Engineer: The surface to cover is a sheet of beta strands from an Enterobacteriaceae porin, and the binder is a nanobody, with residues numbered sequentially along each chain.

Target: KSSIYSTKPNKTQNFEAVLQYQFDFGLRPSIGYSYSKALDVAGYKDSDRLNYIEIGTWYYFNKNMNVYTAYQINLLDKSDYVLAHGLNTDDQLAVGIVYQF

Starting nanobody: EVQLVESGGGLVQPGGSLRLSCAASGFTFSDYNMSWVRQAPGKGLEWIGRISLGGLPLYNPSLKSLVTISRDNSKNTLYLQMNSLRAEDTATYYCAKGKGPFLLPPDYGYMDYWGQGTTVTVSS

In silico complex, binder last:
Amino acid sequence: KSSIYSTKPNKTQNFEAVLQYQFDFGLRPSIGYSYSKALDVAGYKDSDRLNYIEIGTWYYFNKNMNVYTAYQINLLDKSDYVLAHGLNTDDQLAVGIVYQF
Amino acid sequence: EVQLVESGGGLVQPGGSLRLSCAASGFTFSDYNMSWVRQAPGKGLEWIGRISLGGLPLYNPSLKSLVTISRDNSKNTLYLQMNSLRAEDTATYYCAKGKGPFLLPPDYGYMDYWGQGTTVTVSS
Repeated sequence: KSSIYSTKPNKTQNFEAVLQYQFDFGLRPSIGYSYSKALDVAGYKDSDRLNYIEIGTWYYFNKNMNVYTAYQINLLDKSDYVLAHGLNTDDQLAVGIVYQF
Repeated sequence: EVQLVESGGGLVQPGGSLRLSCAASGFTFSDYNMSWVRQAPGKGLEWIGRISLGGLPLYNPSLKSLVTISRDNSKNTLYLQMNSLRAEDTATYYCAKGKGPFLLPPDYGYMDYWGQGTTVTVSS
């Protein structure tokens, strides 16, 4: 054991929930929640590592092509674990284009 | 630097099973969602599924009954178990690292690093 200041969790507890609705005209609004807790981490209490709400949507031009955007509302507190591991506590935006042949 | 190396591909008979592995390095594997994507000859990319950083999978509905994605964070390894293989499953299979821990199932434009792929051929 050569690196005691760089620890990874042995176990995690995770919860995910997603709610979506697909409109006939191609819009698919979505909302989700993701939570993860790191367990059994040397030098730290059991600590949250993800805690966010995600709001997003797809827009399907057809069955082969869509665009996607999502905004992640970050609810993760800046605990000692979070700061030591450089975990993200800022909101995030994702944008994408998908084309399937 | 991020590296993803797929292995386990090869020839398999119809109805057979195969387990692919993806060895990851150059990043903290346990912090990221990981995905499998495949590309059949002459076809576009098809998303197989992703597994969350905590091991909770989400699959392409058309493939759900045929595949199982798992990960071993202690070995920095992602796995794809495929059962009841058919000729149409012939493809190059790629593992891919997610850009961040996004919940909604991203299509392949959401992944920042990809392996070189391992080829599976299903032929009688």

Analyst: Every structure, gain, loss and tie here is computed rather than measured. The starting nanobody has no reliable placement on the porin.

Engineer: Is p.Arg50Tyr/p.Leu53Ile/p.Gly54Thr/p.Leu56Gln in CDR2 worth making?

Analyst: Probably not; binding is predicted to fall. Neither version docks convincingly, so contacts cannot explain why. The starting design remains the current lead.

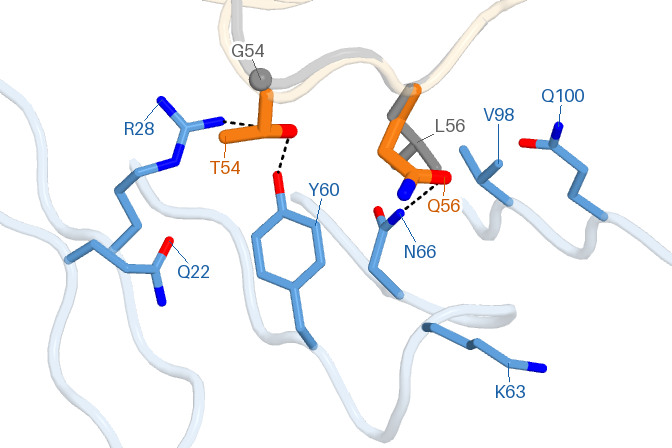
Mutations p.Gly54Thr/p.Leu56Gln with target Arg28, Tyr60 and Asn66, the old binder overlaid on the new pose (old side chains gray, new orange, target blue). The close-ups each come from a single predicted structure, whose polar contacts are dashed; some don't hold up in repeat predictions, and the text doesn't count them.

Engineer: Would p.Pro105Ala in CDR3 disrupt binding?

Analyst: No, predicted binding improves. A credible pose appears, with Ala105 against target Tyr68. Removing proline's backbone constraint may let the loop settle onto the sheet. This becomes the current lead.

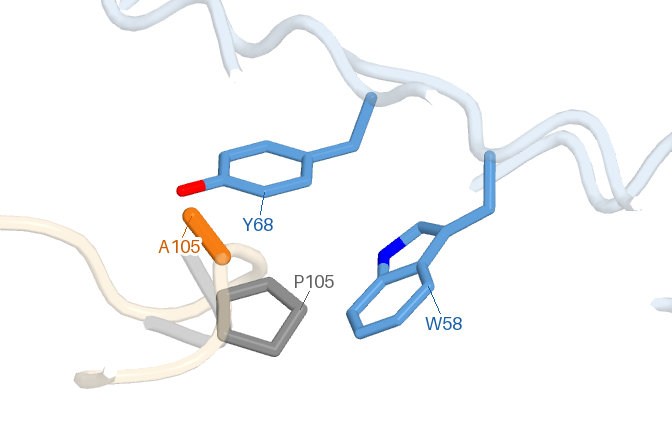
Mutation p.Pro105Ala with target Trp58 and Tyr68, the old binder overlaid on the new pose.

Engineer: Is the effect of p.Leu56Arg/p.Leu58Asn/p.Phe102Ser/p.Tyr108Asn on affinity positive, negative or null?

Analyst: Negative, by prediction, and the pose becomes uncertain. In the current lead, Leu56 meets target Val18, Tyr108 meets target Val98, and Phe102 covers a target patch including Ala70, Leu93 and Ala94. Polar replacements probably suit these nonpolar contacts poorly.

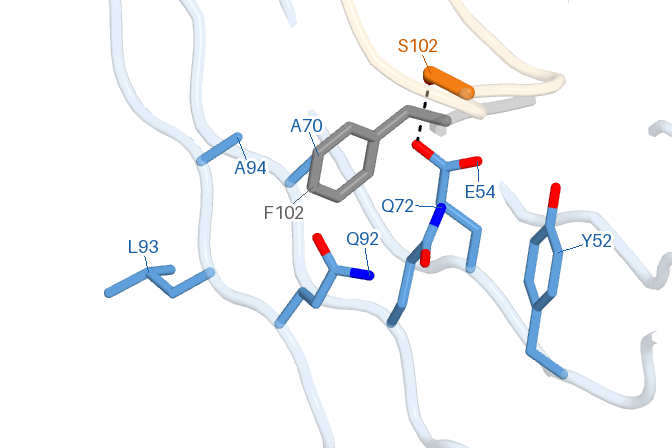
Mutation p.Phe102Ser with target Ala70, Gln72 and Ala94.

Engineer: Tag p.Leu103His/p.Leu104His/p.Ala105Met as better, worse or tie.

Analyst: Worse, as modelled, with no dependable pose. Both CDR3 leucines normally rest on target Val18, with Leu103 also over target Gly32 and Leu104 against target Ile31 and Ile55. Histidine may be too polar there, though methionine's bulk could also matter.

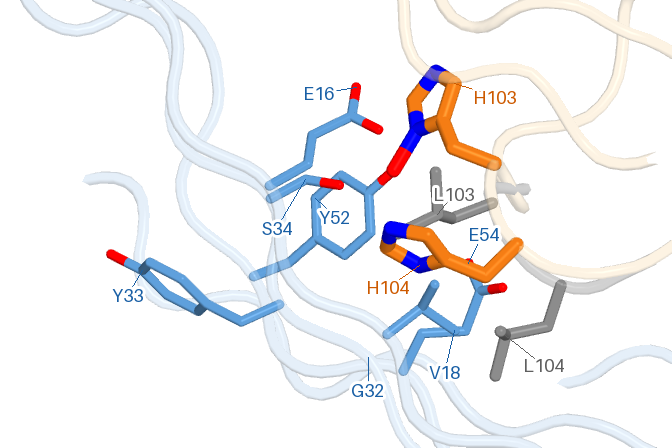
Mutations p.Leu103His/p.Leu104His with target Val18, Gly32 and Glu54.

Engineer: I'm considering p.Phe102Ile/p.Leu103Ser. Worth it?

Analyst: Probably not; weaker binding is expected, and the placement is unclear. Losing an aromatic ring and the neighboring leucine plausibly strips too much packing from CDR3.

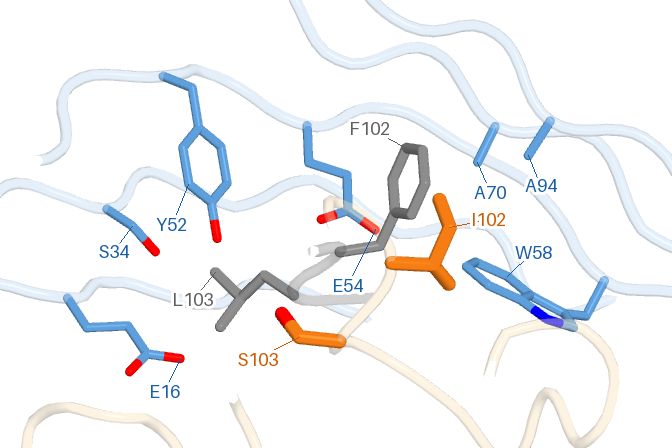
Mutations p.Phe102Ile/p.Leu103Ser with target Tyr52, Glu54 and Ala70.

Engineer: Would p.Leu56Asp/p.Phe102Asn disrupt binding?

Analyst: Yes, severely in the prediction, leaving no trustworthy pose. Aspartate puts charge where leucine meets target Val18, and asparagine offers less surface than phenylalanine. Either could be responsible.

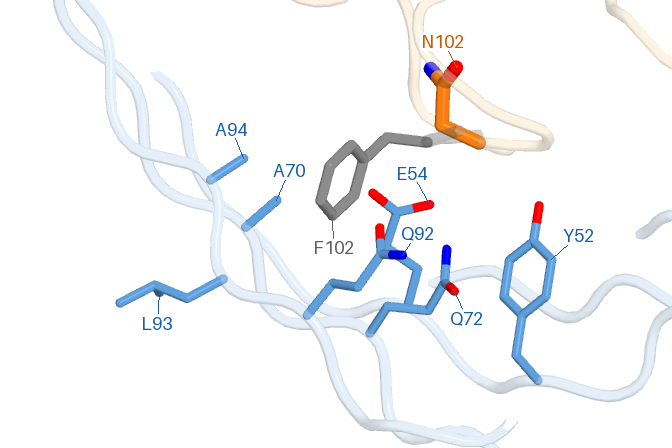
Mutation p.Phe102Asn with target Ala70, Leu93 and Ala94.

Engineer: Is p.Ser52Arg/p.Leu58Val/p.Phe102Ser/p.Leu103Met positive, negative or null for affinity?

Analyst: Strongly negative, as computed, and docking is uncertain. Binder Ser52 hydrogen-bonds to target Glu16, where arginine might not fit despite its complementary charge. The Phe102 ring also disappears, so the causes are entangled.

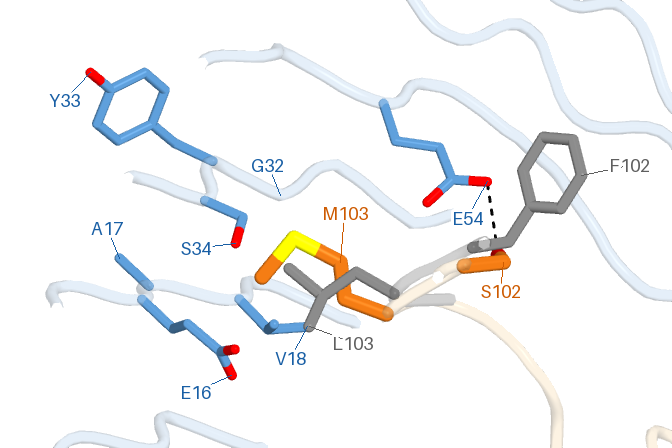
Mutations p.Phe102Ser/p.Leu103Met with target Val18, Tyr33 and Glu54.

Engineer: Better, worse or tie for p.Leu58Pro/p.Tyr59Thr/p.Pro101Ala/p.Phe102Leu?

Analyst: Predicted worse, without a settled pose. In the current lead, Tyr59 and Pro101 make backbone hydrogen bonds to target Arg28 and Gln72, respectively. Adding one proline and removing another could reshape both loops, while Leu102 lacks the ring.

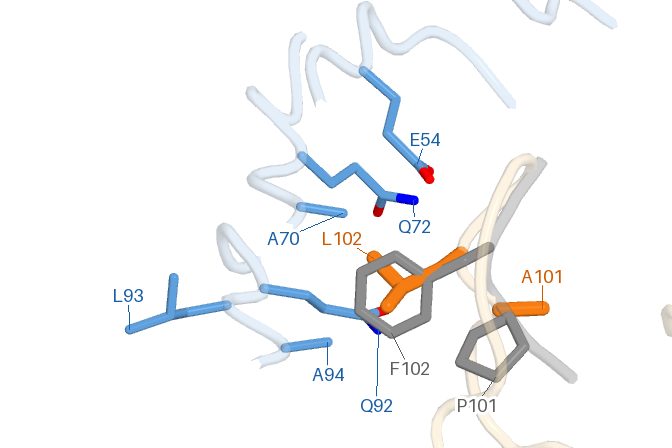
Mutations p.Pro101Ala/p.Phe102Leu with target Gln72, Gln92 and Ala94.

Engineer: Is p.Phe102Trp alone worthwhile?

Analyst: Not for binding; little change is expected. Tryptophan covers the same target residues, suggesting room for a larger ring. Binder Leu53 and Pro101 gain packing on target Leu50, but some contacts with target Trp58 and Tyr68 go. The current lead keeps phenylalanine.

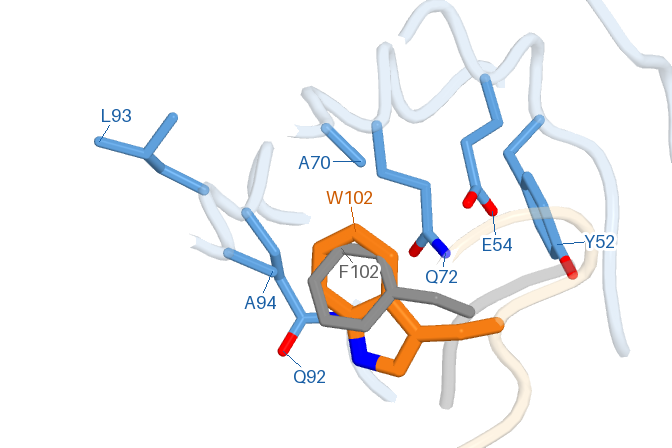
Mutation p.Phe102Trp with target Glu54, Ala70 and Ala94.

Engineer: Does p.Leu56Ile/p.Leu58Pro/p.Tyr108Ser disrupt binding?

Analyst: Yes, predicted binding drops, and the mutant has no clear placement. Serine removes the ring lying on target Val98. Binder Leu58 only grazes the target, but proline there could distort CDR2.

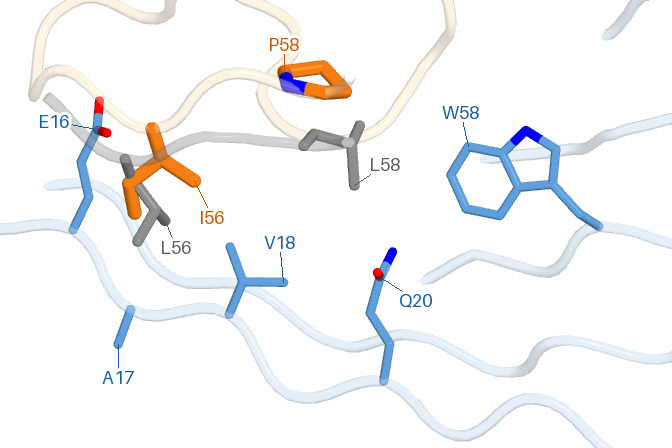
Mutations p.Leu56Ile/p.Leu58Pro with target Val18, Gln20 and Trp58.

Engineer: Is the effect of p.Gly54Leu positive, negative or null?

Analyst: Essentially null, as modelled. This CDR2 glycine just brushes target Glu16, whereas leucine reaches target Asn14, Ser36 and Leu50. Meanwhile, binder Glu46 loses contact with target Gln100. Added contact need not mean added affinity, and the mutation is not kept.

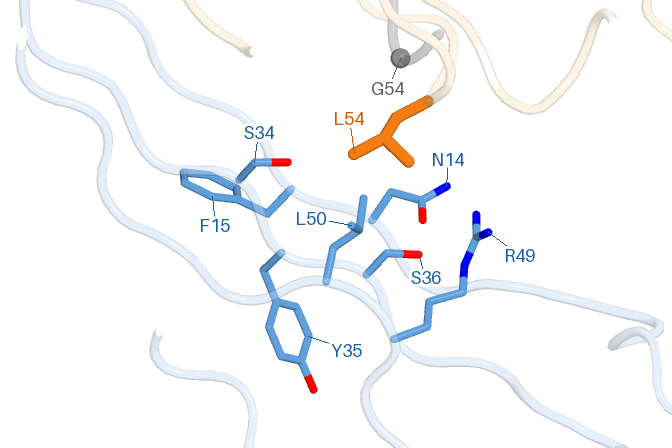
Mutation p.Gly54Leu with target Asn14, Ser36 and Leu50.

Engineer: Tag p.Leu53Tyr/p.Gly54Leu/p.Gly55Asn/p.Leu104His: better, worse or tie?

Analyst: Far worse in the prediction, with the pose in doubt. Leu54 is tolerated alone, so suspicion falls on histidine replacing the well-packed Leu104, or on crowding from enlarging three adjacent CDR2 residues that previously skim the surface.

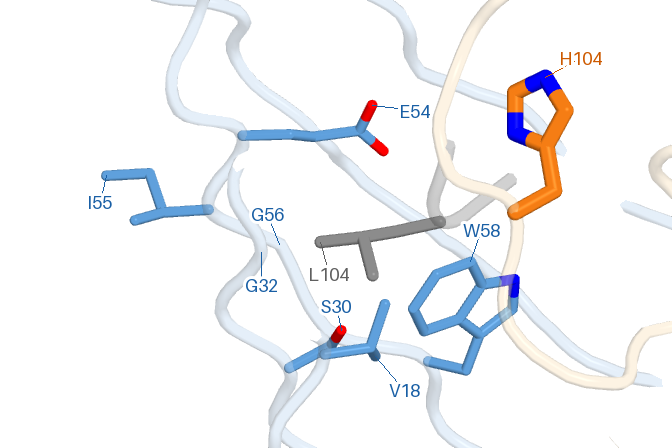
Mutation p.Leu104His with target Val18, Ser30 and Ile55.

Engineer: What about p.Arg50Lys/p.Gly54Leu/p.Phe102Trp/p.Leu103Ile? Worth it?

Analyst: Probably, yes; a gain is predicted. Ile103 keeps the backbone hydrogen bond to target Glu54, adds one to target Tyr52 and reaches target Glu16. Leu54 lies against target Asn14, Glu16 and Ser36, and Trp102 occupies phenylalanine's patch. Neither residue at binder position 50 holds a steady contact. Since Leu54 and Trp102 each tie alone, Ile103 or the combination may be responsible. All four enter the current lead.

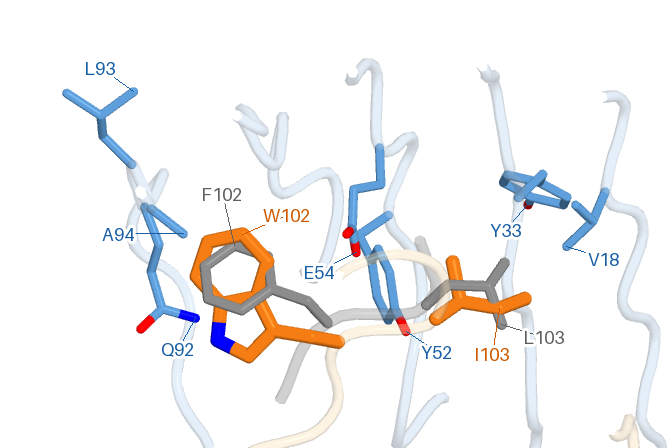
Mutations p.Phe102Trp/p.Leu103Ile with target Val18, Tyr52 and Glu54.

Engineer: Would p.Lys50Arg/p.Pro106Gln disrupt binding?

Analyst: No, it enhances predicted binding. The restored Arg50 now forms a salt bridge with target Glu16. In CDR3, Gln106 trades proline's packing on target Trp58 and Tyr68 for a hydrogen bond to target Gln20 and contact with target Arg28. These polar pairings may outweigh a lost salt bridge between binder Asp31 and target Arg49. Both mutations carry forward.

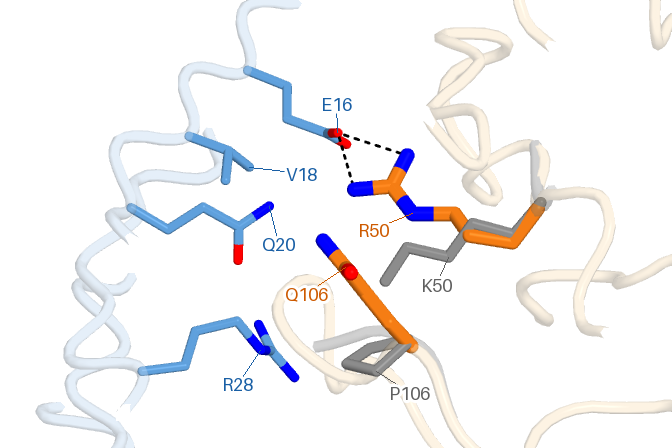
Mutations p.Lys50Arg/p.Pro106Gln with target Glu16, Gln20 and Arg28, the old binder overlaid on the new pose.

Engineer: Positive, negative or null for p.Ile103Leu/p.Ala105Pro/p.Gln106Pro?

Analyst: Strongly negative for computed affinity. Leu103 still packs broadly and Pro105 meets target Trp58, but the hydrogen bond to target Gln20 disappears, as does Leu104's backbone bond to target Arg28. Consecutive prolines may hold the loop in an unsuitable shape. The current lead stands.

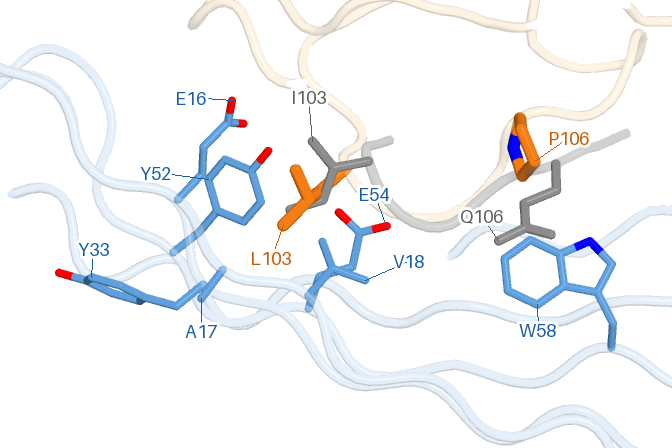
Mutations p.Ile103Leu/p.Gln106Pro with target Val18, Glu54 and Trp58.

Engineer: How would you tag p.Leu56Tyr/p.Tyr108Leu/p.Tyr110Met: better, worse or tie?

Analyst: Better, by a large predicted margin. Where Leu56 meets only target Glu16, tyrosine spreads across target Asn14, Phe15 and Glu16 and hydrogen-bonds to the Asn14 backbone. In CDR3, Leu108 retains contact with target Val98 and Gln100, while Met110 stays on target Trp58 and Tyr68 but leaves Ala94. Binder Gly109 gains a backbone hydrogen bond to target Tyr68, perhaps because slimmer neighbors let it approach. All three are kept, though their separate contributions are unknown.

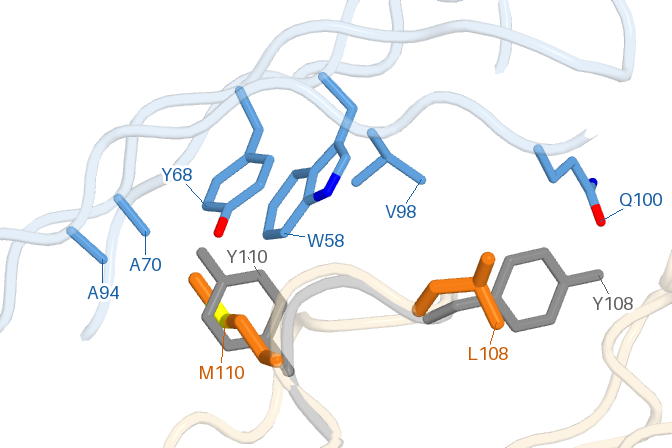
Mutations p.Tyr108Leu/p.Tyr110Met with target Trp58, Tyr68 and Val98.

Engineer: Which design is best overall?

Analyst: That mutant, predicted to bind far better than the start. Its net changes are p.Gly54Leu/p.Leu56Tyr/p.Phe102Trp/p.Leu103Ile/p.Pro105Ala/p.Pro106Gln/p.Tyr108Leu/p.Tyr110Met.

Final nanobody: EVQLVESGGGLVQPGGSLRLSCAASGFTFSDYNMSWVRQAPGKGLEWIGRISLLGYPLYNPSLKSLVTISRDNSKNTLYLQMNSLRAEDTATYYCAKGKGPWILAQDLGMMDYWGQGTTVTVSS

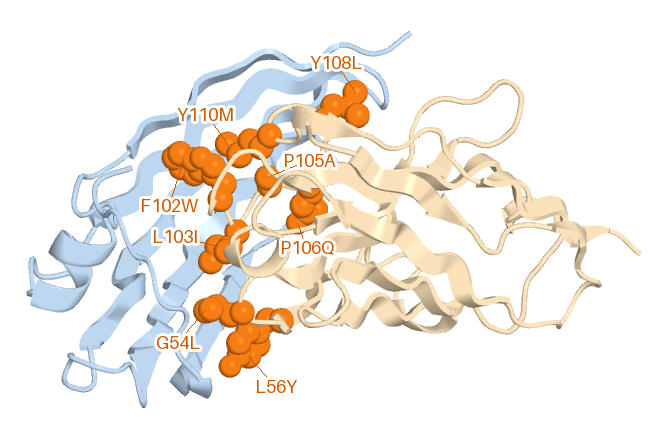
The final complex, with the target pale blue, the binder pale orange and side chains differing from the start as orange spheres.

Engineer: So what does this target want from a binder?

Analyst: The predictions favor a hydrophobic CDR3 lying across the sheet, secured by backbone hydrogen bonds. That means phenylalanine or tryptophan at binder position 102, branched aliphatic residues at 103 and 104, and leucine and methionine at 108 and 110. Around that core, they favor specific polar partners: Gln106 for target Gln20, Arg50 and Ser52 for target Glu16, and Tyr56 for the target's Asn14 backbone.

They disfavor proline at binder position 105, the only residue whose replacement alone improves predicted binding. Polar residues at binder positions 102 to 104 and proline at 58 or 106 also look best avoided, although that evidence comes entirely from combined mutations.